Mutations of a nanobody directed at a Bacillaceae gamma-glutamylcyclotransferase family protein

An arginine projects from a helix of the target, a gamma-glutamylcyclotransferase family protein from Bacillaceae, offering a binder both a positive charge and a long side chain to rest against. All structures and binding outcomes described here are computational predictions, not measurements.

Target sequence: MFRNLLRGGDIKVRLVFCYGTLRHGESNHSVIKGAILRETTSWTKGTLYDTRNGYPALIESDEGKVYGEVYEVNEQHLERIDILEGFQEGRNHNLYDRIVRTIESKNGNYEAITYVMREPEDHFIEIEGGDWGLYRNKLS

Starting nanobody: QVQLQESGGGLVQPGGSLRLSCAASGDISSLLVSGWYRQSPGKQRELVATIFDDDITVHVYSVKGRFTISRENAKNAWYLQMNSLKPEDTGVYYCHAKGRGEPDSWGQGTQVTVSS

Residues are numbered sequentially along each chain, not by an antibody scheme. In the starting model, CDR2 of the binder surrounds that arginine, Arg80, while CDR1 lies against target Glu79 and Ile83. In the framework, Tyr61 rests on target Asn53 and Gly54, and Gln44 hydrogen-bonds to the backbone of target His93. Each mutant is built from and compared with the template, the best design so far, which is initially the starting nanobody.

Mutant 1 combines Phe52Gln, Ile56Asn and Val58Tyr in CDR2. In the template, Phe52 lies against target Arg80, Ile56 rests on target Ser30 and Lys33, and Val58 grazes target Asn28, Val31 and Leu84. The combination is expected to reduce affinity sharply, and it yields no reliable pose. Making two nonpolar contact residues polar is a plausible cause, although the bulkier tyrosine may contribute.

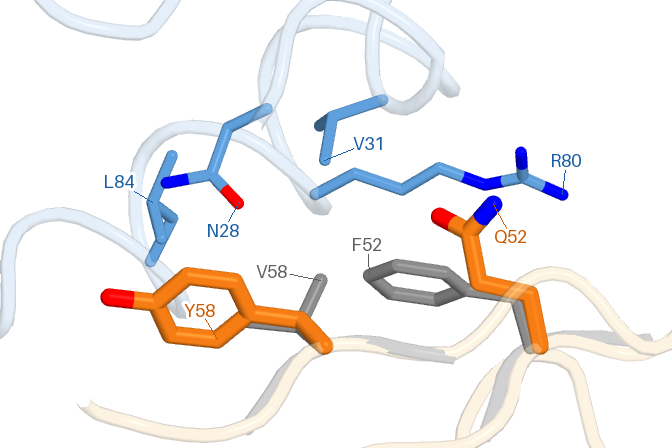
Phe52Gln and Val58Tyr are overlaid on the template pose near target Asn28, Val31, Arg80 and Leu84, with old side chains gray, new ones orange and target residues blue. These views use one predicted model apiece and draw its polar contacts as dashes; only those that persist from model to model count as bonds in the text.

Mutant 2 pairs Ile56Ser with Gly101Arg, replacing the isoleucine that meets target Ser30 and Lys33 and a CDR3 glycine that only brushes target Glu79. A large reduction in affinity is expected. The binder cannot be placed with confidence. Serine may be too small and polar to stand in for isoleucine, but the two mutations are not separated here.

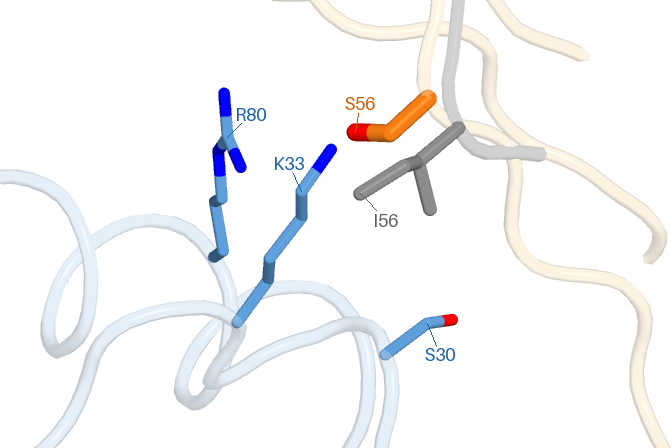
Ile56Ser is shown with target Ser30, Lys33 and Arg80.

Mutant 3 carries Ile56Tyr, Lys98Tyr and Gly101His. Ile56 sits on target Ser30 and Lys33, whereas both CDR3 residues scarcely reach target Glu79. These mutations are expected to reduce affinity greatly. No dependable complex emerges, so crowding by the new rings is only a possible explanation.

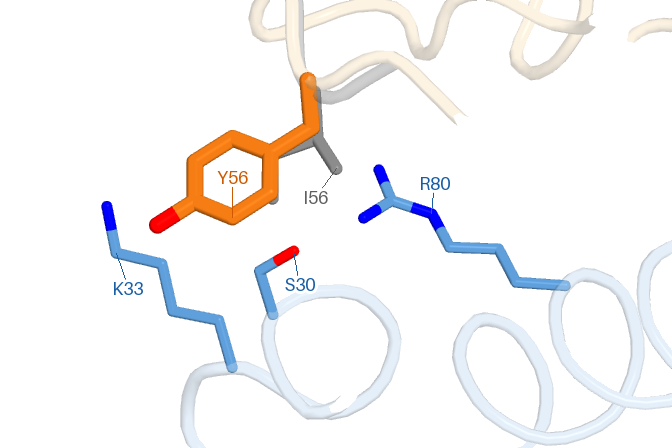
Ile56Tyr is overlaid on the template pose beside target Ser30, Lys33 and Arg80.

Mutant 4 introduces Thr50Arg, Arg100Gln and Asp104Met. Thr50 in CDR2 and Asp104 in CDR3 have no stable target contact, and Arg100 in CDR3 skims target Gln76. The expected effect is a steep reduction in affinity, with the binding mode left uncertain. Lost contacts explain little, though a long arginine at position 50 might fit poorly near target Ile83 and Leu84.

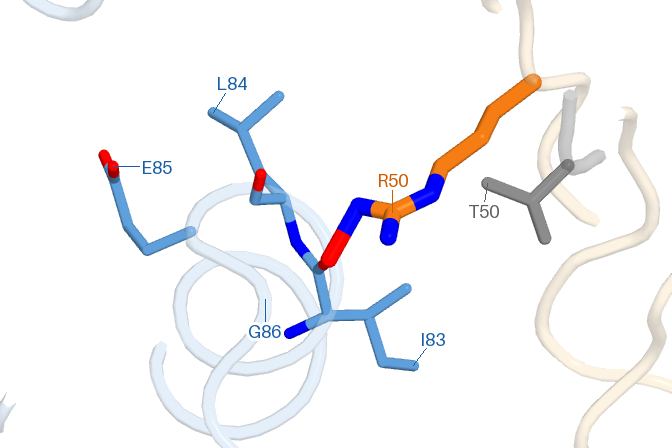
Thr50Arg is shown with target Ile83, Leu84, Glu85 and Gly86.

Mutant 5 consists of Phe52Leu, Gly99Lys and Arg100Leu. Phe52 leans on target Arg80, Gly99 in CDR3 has no lasting contact, and Arg100 lightly touches target Gln76. This set is expected to reduce affinity, and its pose is unresolved. Leucine keeps the nonpolar character of phenylalanine but lacks the flat aromatic face that suits arginine, which may be part of the cost.

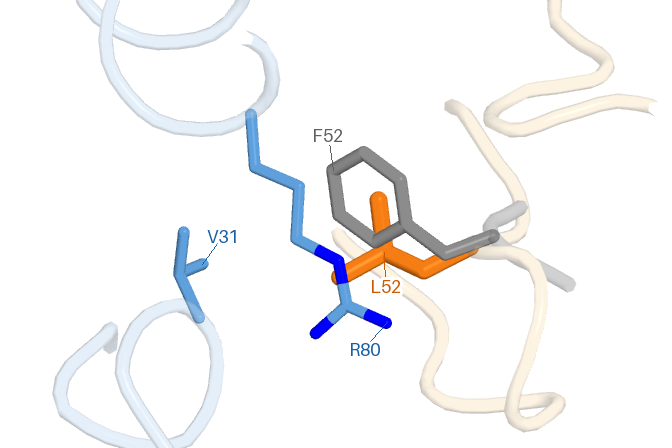
Phe52Leu is shown with target Val31 and Arg80.

Mutant 6 has only Phe52Glu, which replaces the ring beside target Arg80 with an acid. It is expected to reduce affinity severely. Glutamate could in principle pair with arginine, yet no convincing pose forms. Position 52 therefore seems to need packing surface more than an opposite charge, particularly with binder Asp53 and Asp54 next to it.

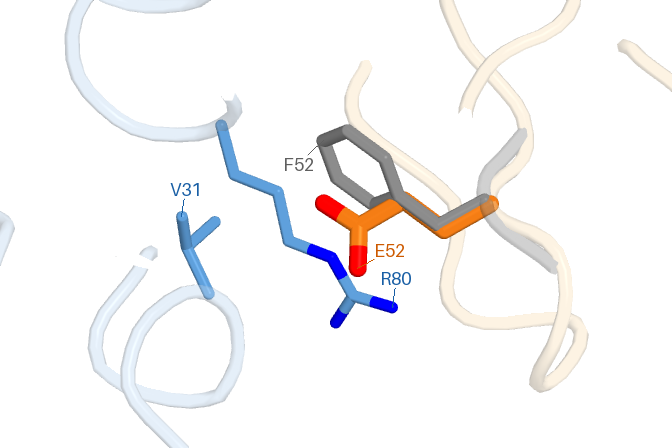
Phe52Glu is overlaid on the template pose near target Val31 and Arg80.

Mutant 7 joins Ser34Met in CDR1 with Gly99Lys and Asp104His in CDR3. None of the original residues touches the target consistently. Together the mutations are expected to enhance affinity, and this mutant becomes the template. His104 now rests against Gln88 in a target loop, while Met34 and Lys99 make no persistent contact. The histidine ring may help by widening the interface, but indirect effects of the other two cannot be excluded.

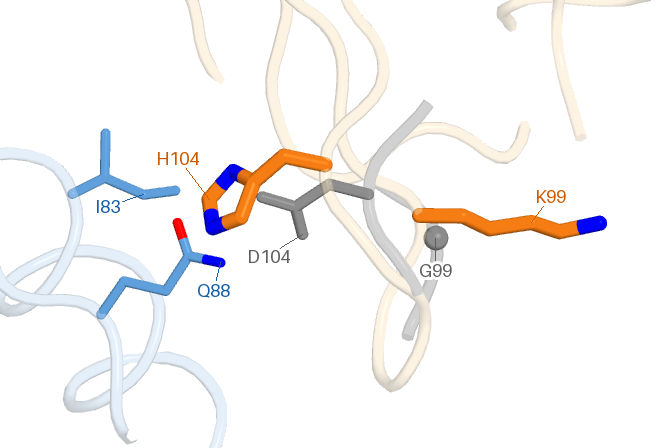
Asp104His and Gly99Lys are shown with target Ile83 and Gln88.

Mutant 8 carries Phe52Leu, Asp53Glu and Asp54Glu. Phe52 contacts target Arg80, both aspartates form salt bridges with it, and Asp53 also hydrogen-bonds to target Gln76. Affinity is expected to be much reduced, and no trustworthy pose is found. Because the charges are preserved, the result suggests that side-chain shape and reach matter around this arginine.

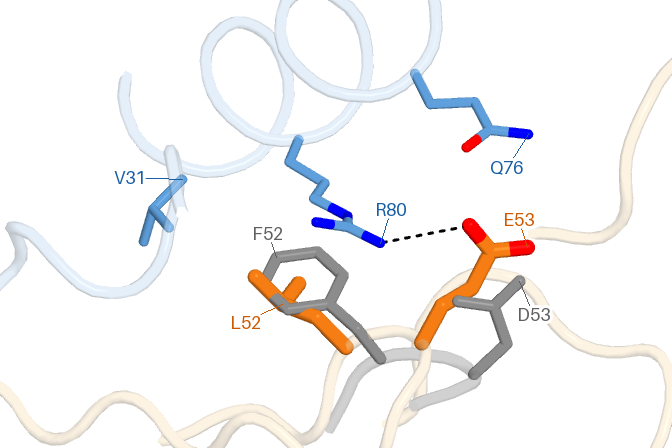
Phe52Leu and Asp53Glu are shown with target Val31, Gln76 and Arg80.

Mutant 9, Lys98Ile, alters a lysine in marginal contact with target Glu79 and Ile83. The mutation is expected to reduce affinity. Ile98 does settle against Ile83, but the pose shifts, so that binder Leu32 loses its packing with target Glu79 and binder Arg100 its packing with target Gln76. The local hydrophobic gain apparently fails to repay these losses and the removal of a positive charge near Glu79.

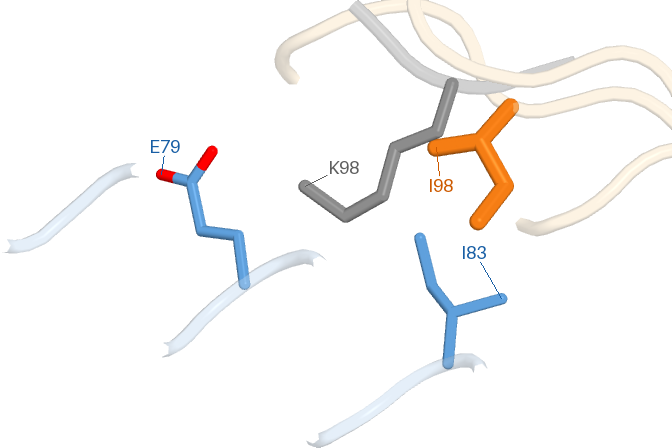
Lys98Ile is shown with target Glu79 and Ile83.

Mutant 10 couples Phe52Leu with Asp54Asn, changing the ring that lies on target Arg80 and an acid that pairs with it. The two are expected to reduce affinity strongly. The model gives no secure placement, and a weaker hold on the arginine through either mutation is a likely reason.

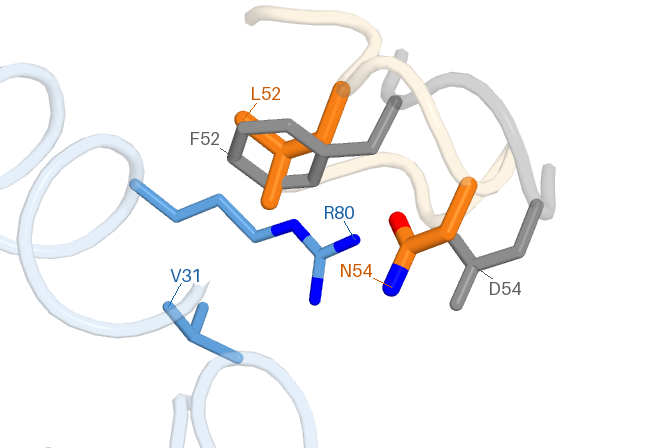
Phe52Leu and Asp54Asn are shown with target Val31 and Arg80.

Mutant 11 contains Leu32Ile and Gly101Arg. Leu32 in CDR1 lies against target Gln76 and Glu79, and Gly101 just reaches Glu79. Enhanced affinity is expected, and both mutations enter the template. Ile32 keeps the Glu79 contact. Arg101 lies along target Glu75 and forms a salt bridge with it, while its backbone hydrogen-bonds to Glu79. Matching this acidic stretch of helix probably helps, although the share due to Ile32 is unknown. Gly101Arg also appears in mutant 2, which points toward Ile56Ser as the liability there, albeit on a different template.

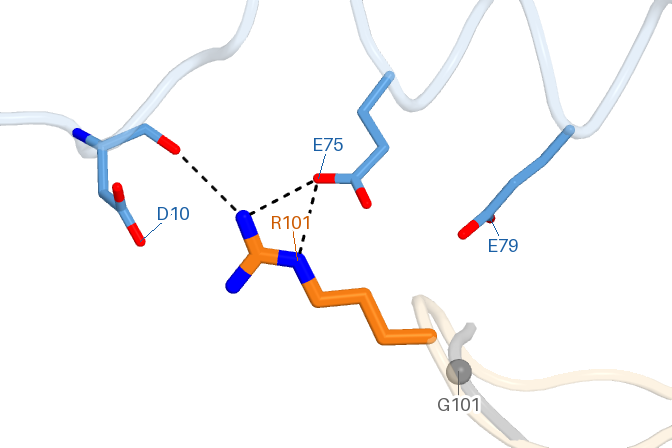
Gly101Arg is shown with target Asp10, Glu75 and Glu79.

Mutant 12 makes Asp54Asn alone, at an aspartate salt-bridged to target Arg80. This is expected to reduce affinity by a wide margin. Asn54 retains only a faint contact with the arginine, and new packing between binder Phe52 and target Ile83 does not compensate. Since asparagine is nearly the same size as aspartate, the negative charge appears to be what matters.

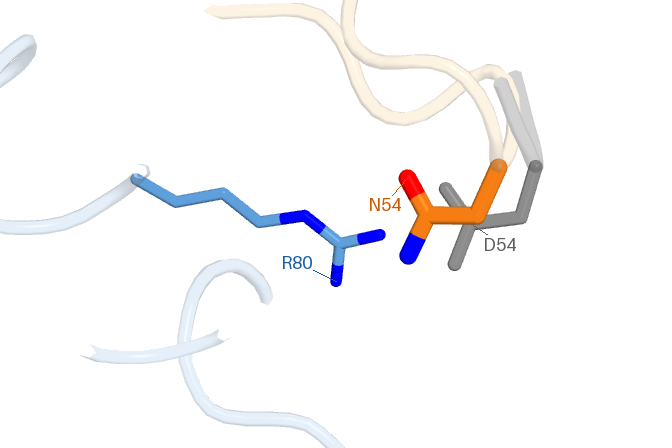
Asp54Asn is shown with target Arg80.

Mutant 13 combines Ile56Arg with the reversion Arg101Gly. Ile56 contacts target Ser30 and Lys33, and Arg101 engages target Glu75 and Glu79. The pair is expected to reduce affinity heavily, leaving no well-defined complex. Glycine cannot bridge to Glu75, and an arginine at position 56 may be repelled by Lys33, so both mutations could contribute.

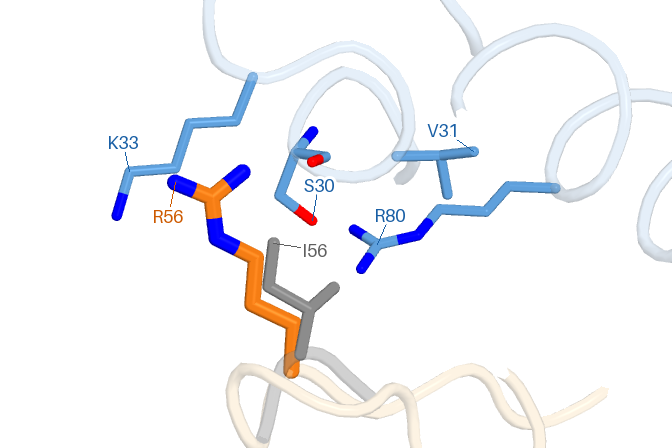
Ile56Arg is overlaid on the template pose beside target Ser30, Val31, Lys33 and Arg80.

Mutant 14, Arg100Met, replaces an arginine that in the current template only grazes target Glu75 and Glu79. The mutation is expected to enhance affinity and is carried into the template. Met100 fits against target Glu75, Gln76 and Glu79, and binder Asp53 regains the hydrogen bond to Gln76 seen in earlier models. A flexible, uncharged side chain probably suits the aliphatic stems of these polar residues, even though the surface is acidic.

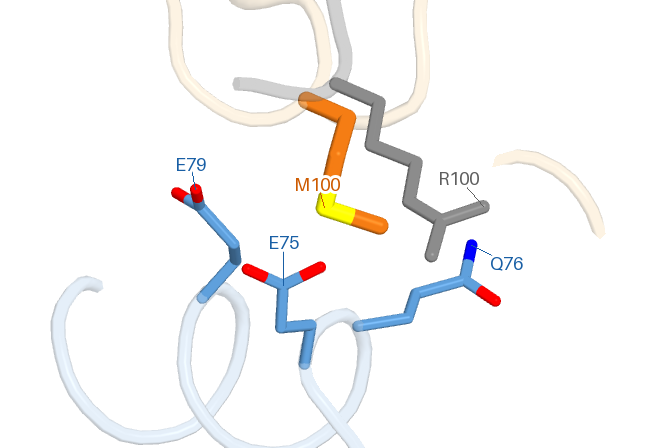
Arg100Met is shown with target Glu75, Gln76 and Glu79.

Mutant 15 introduces Thr50Ser, Val58Leu and Arg101Ile. Thr50 now skims target Ile83, Val58 brushes target Asn28, Val31 and Leu84, and Arg101 bonds with target Glu75 and Glu79. A major reduction in affinity is expected. Ser50 stays marginal and Leu58 gains packing against Leu84, while Ile101 keeps the backbone hydrogen bond to Glu79 but has no charge to offer Glu75. The missing salt bridge is the most evident explanation, though it is not isolated.

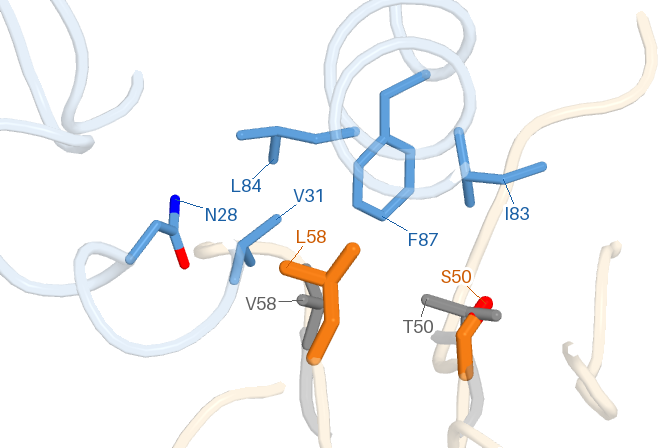
Val58Leu and Thr50Ser are shown with target Asn28, Val31, Ile83, Leu84 and Phe87.

Mutant 16 carries Phe52Tyr, Asp54Glu and Arg101Gln. Phe52 and Asp54 meet target Arg80, and Arg101 engages target Glu75 and Glu79. These mutations are expected to reduce affinity greatly. Tyr52 nonetheless contacts target Val31, Arg80 and Ile83 and hydrogen-bonds to the Arg80 backbone, and Glu54 preserves its salt bridge. Gln101 keeps only the backbone bond to Glu79. Loss of the Glu75 pairing, shared with mutant 15, is again a likely cause, but the larger CDR2 side chains may carry costs that the contacts do not reveal.

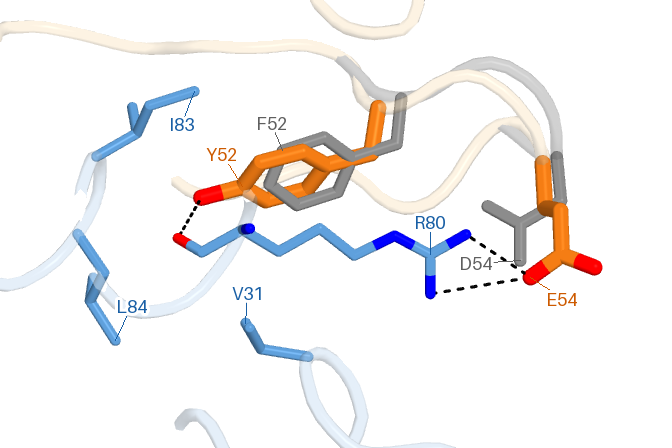
Phe52Tyr and Asp54Glu are shown with target Val31, Arg80, Ile83 and Leu84.

Mutant 17, Thr50Ile, changes a residue at the fringe of target Ile83. Affinity is expected to remain about the same, and the template keeps its threonine. Ile50 still hardly reaches Ile83, and binder Ile32 loses its packing with target Glu79. The added nonpolar surface seems to find little to cover.

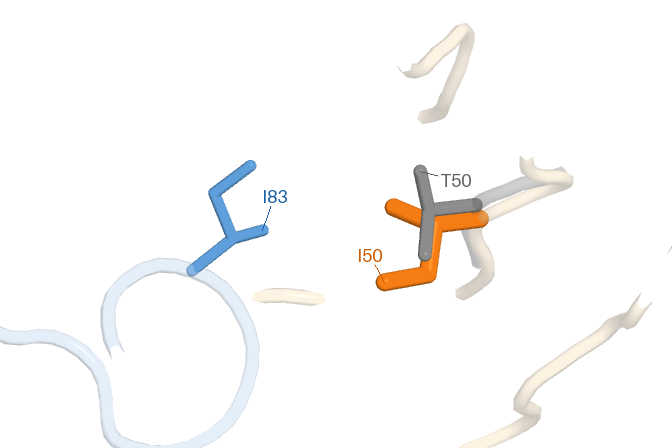
Thr50Ile is shown with target Ile83.

Mutant 18 pairs Phe52Met with Met100Asp. Phe52 lies on target Arg80, and Met100 spans target Glu75, Gln76 and Glu79. Sharply reduced affinity is expected, and the pose cannot be assigned reliably. An aspartate would probably be repelled by the glutamates, and methionine lacks an aromatic face for Arg80, but the two effects cannot be separated.

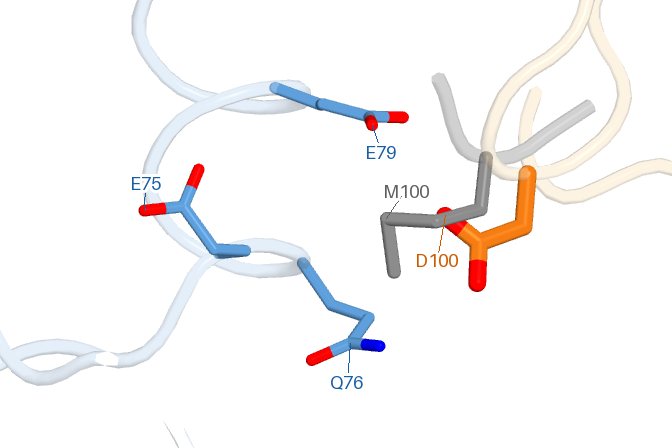
Met100Asp is shown with target Glu75, Gln76 and Glu79.

The best design overall is mutant 14, which differs from the starting nanobody by Leu32Ile, Ser34Met, Gly99Lys, Arg100Met, Gly101Arg and Asp104His. Together these mutations are expected to enhance affinity greatly, and the interface is modelled with confidence.

Final sequence: QVQLQESGGGLVQPGGSLRLSCAASGDISSLIVMGWYRQSPGKQRELVATIFDDDITVHVYSVKGRFTISRENAKNAWYLQMNSLKPEDTGVYYCHAKKMREPHSWGQGTQVTVSS

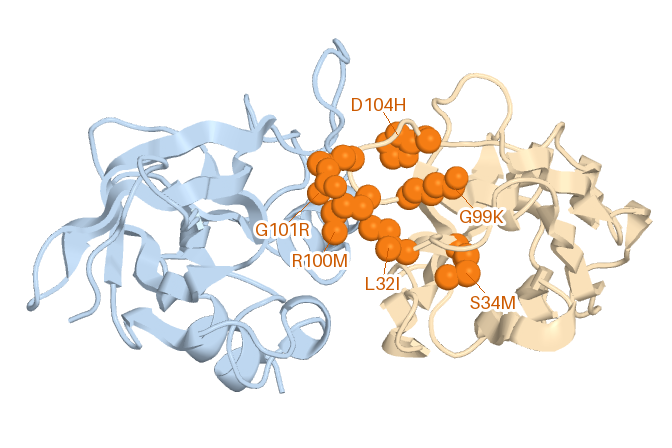
The final complex is shown with the target pale blue, the binder pale orange and side chains that differ from the start as orange spheres.

The predictions favor a binder that matches both charges on the target's helical surface from Glu75 to Ile83. Around target Arg80, they favor a phenylalanine ring at binder position 52 and aspartates at 53 and 54, with single mutants supporting Phe52 and Asp54 directly. Along the acidic stretch, they favor binder Arg101 paired with target Glu75, binder Lys98 salt-bridged to target Glu79 as in the final model, and a nonpolar methionine at position 100 lying across both glutamates and Gln76. Packing completes the interface, with binder Ile32 on target Glu79, Val33 on target Ile83, Ile56 on target Ser30 and Lys33, Tyr61 on target Asn53 and Gly54, and His104 on target Gln88.

The predictions disfavor an acid at binder position 52, a neutral amide at 54 and isoleucine at 98, while isoleucine at 50 offers no gain. On the weaker evidence of combined mutations, they also disfavor replacing Ile56, exchanging Phe52 for an aliphatic residue, removing the positive charge at 101 or placing an acid at 100. In these models, extra packing does not make up for a lost salt bridge to target Arg80 or Glu75.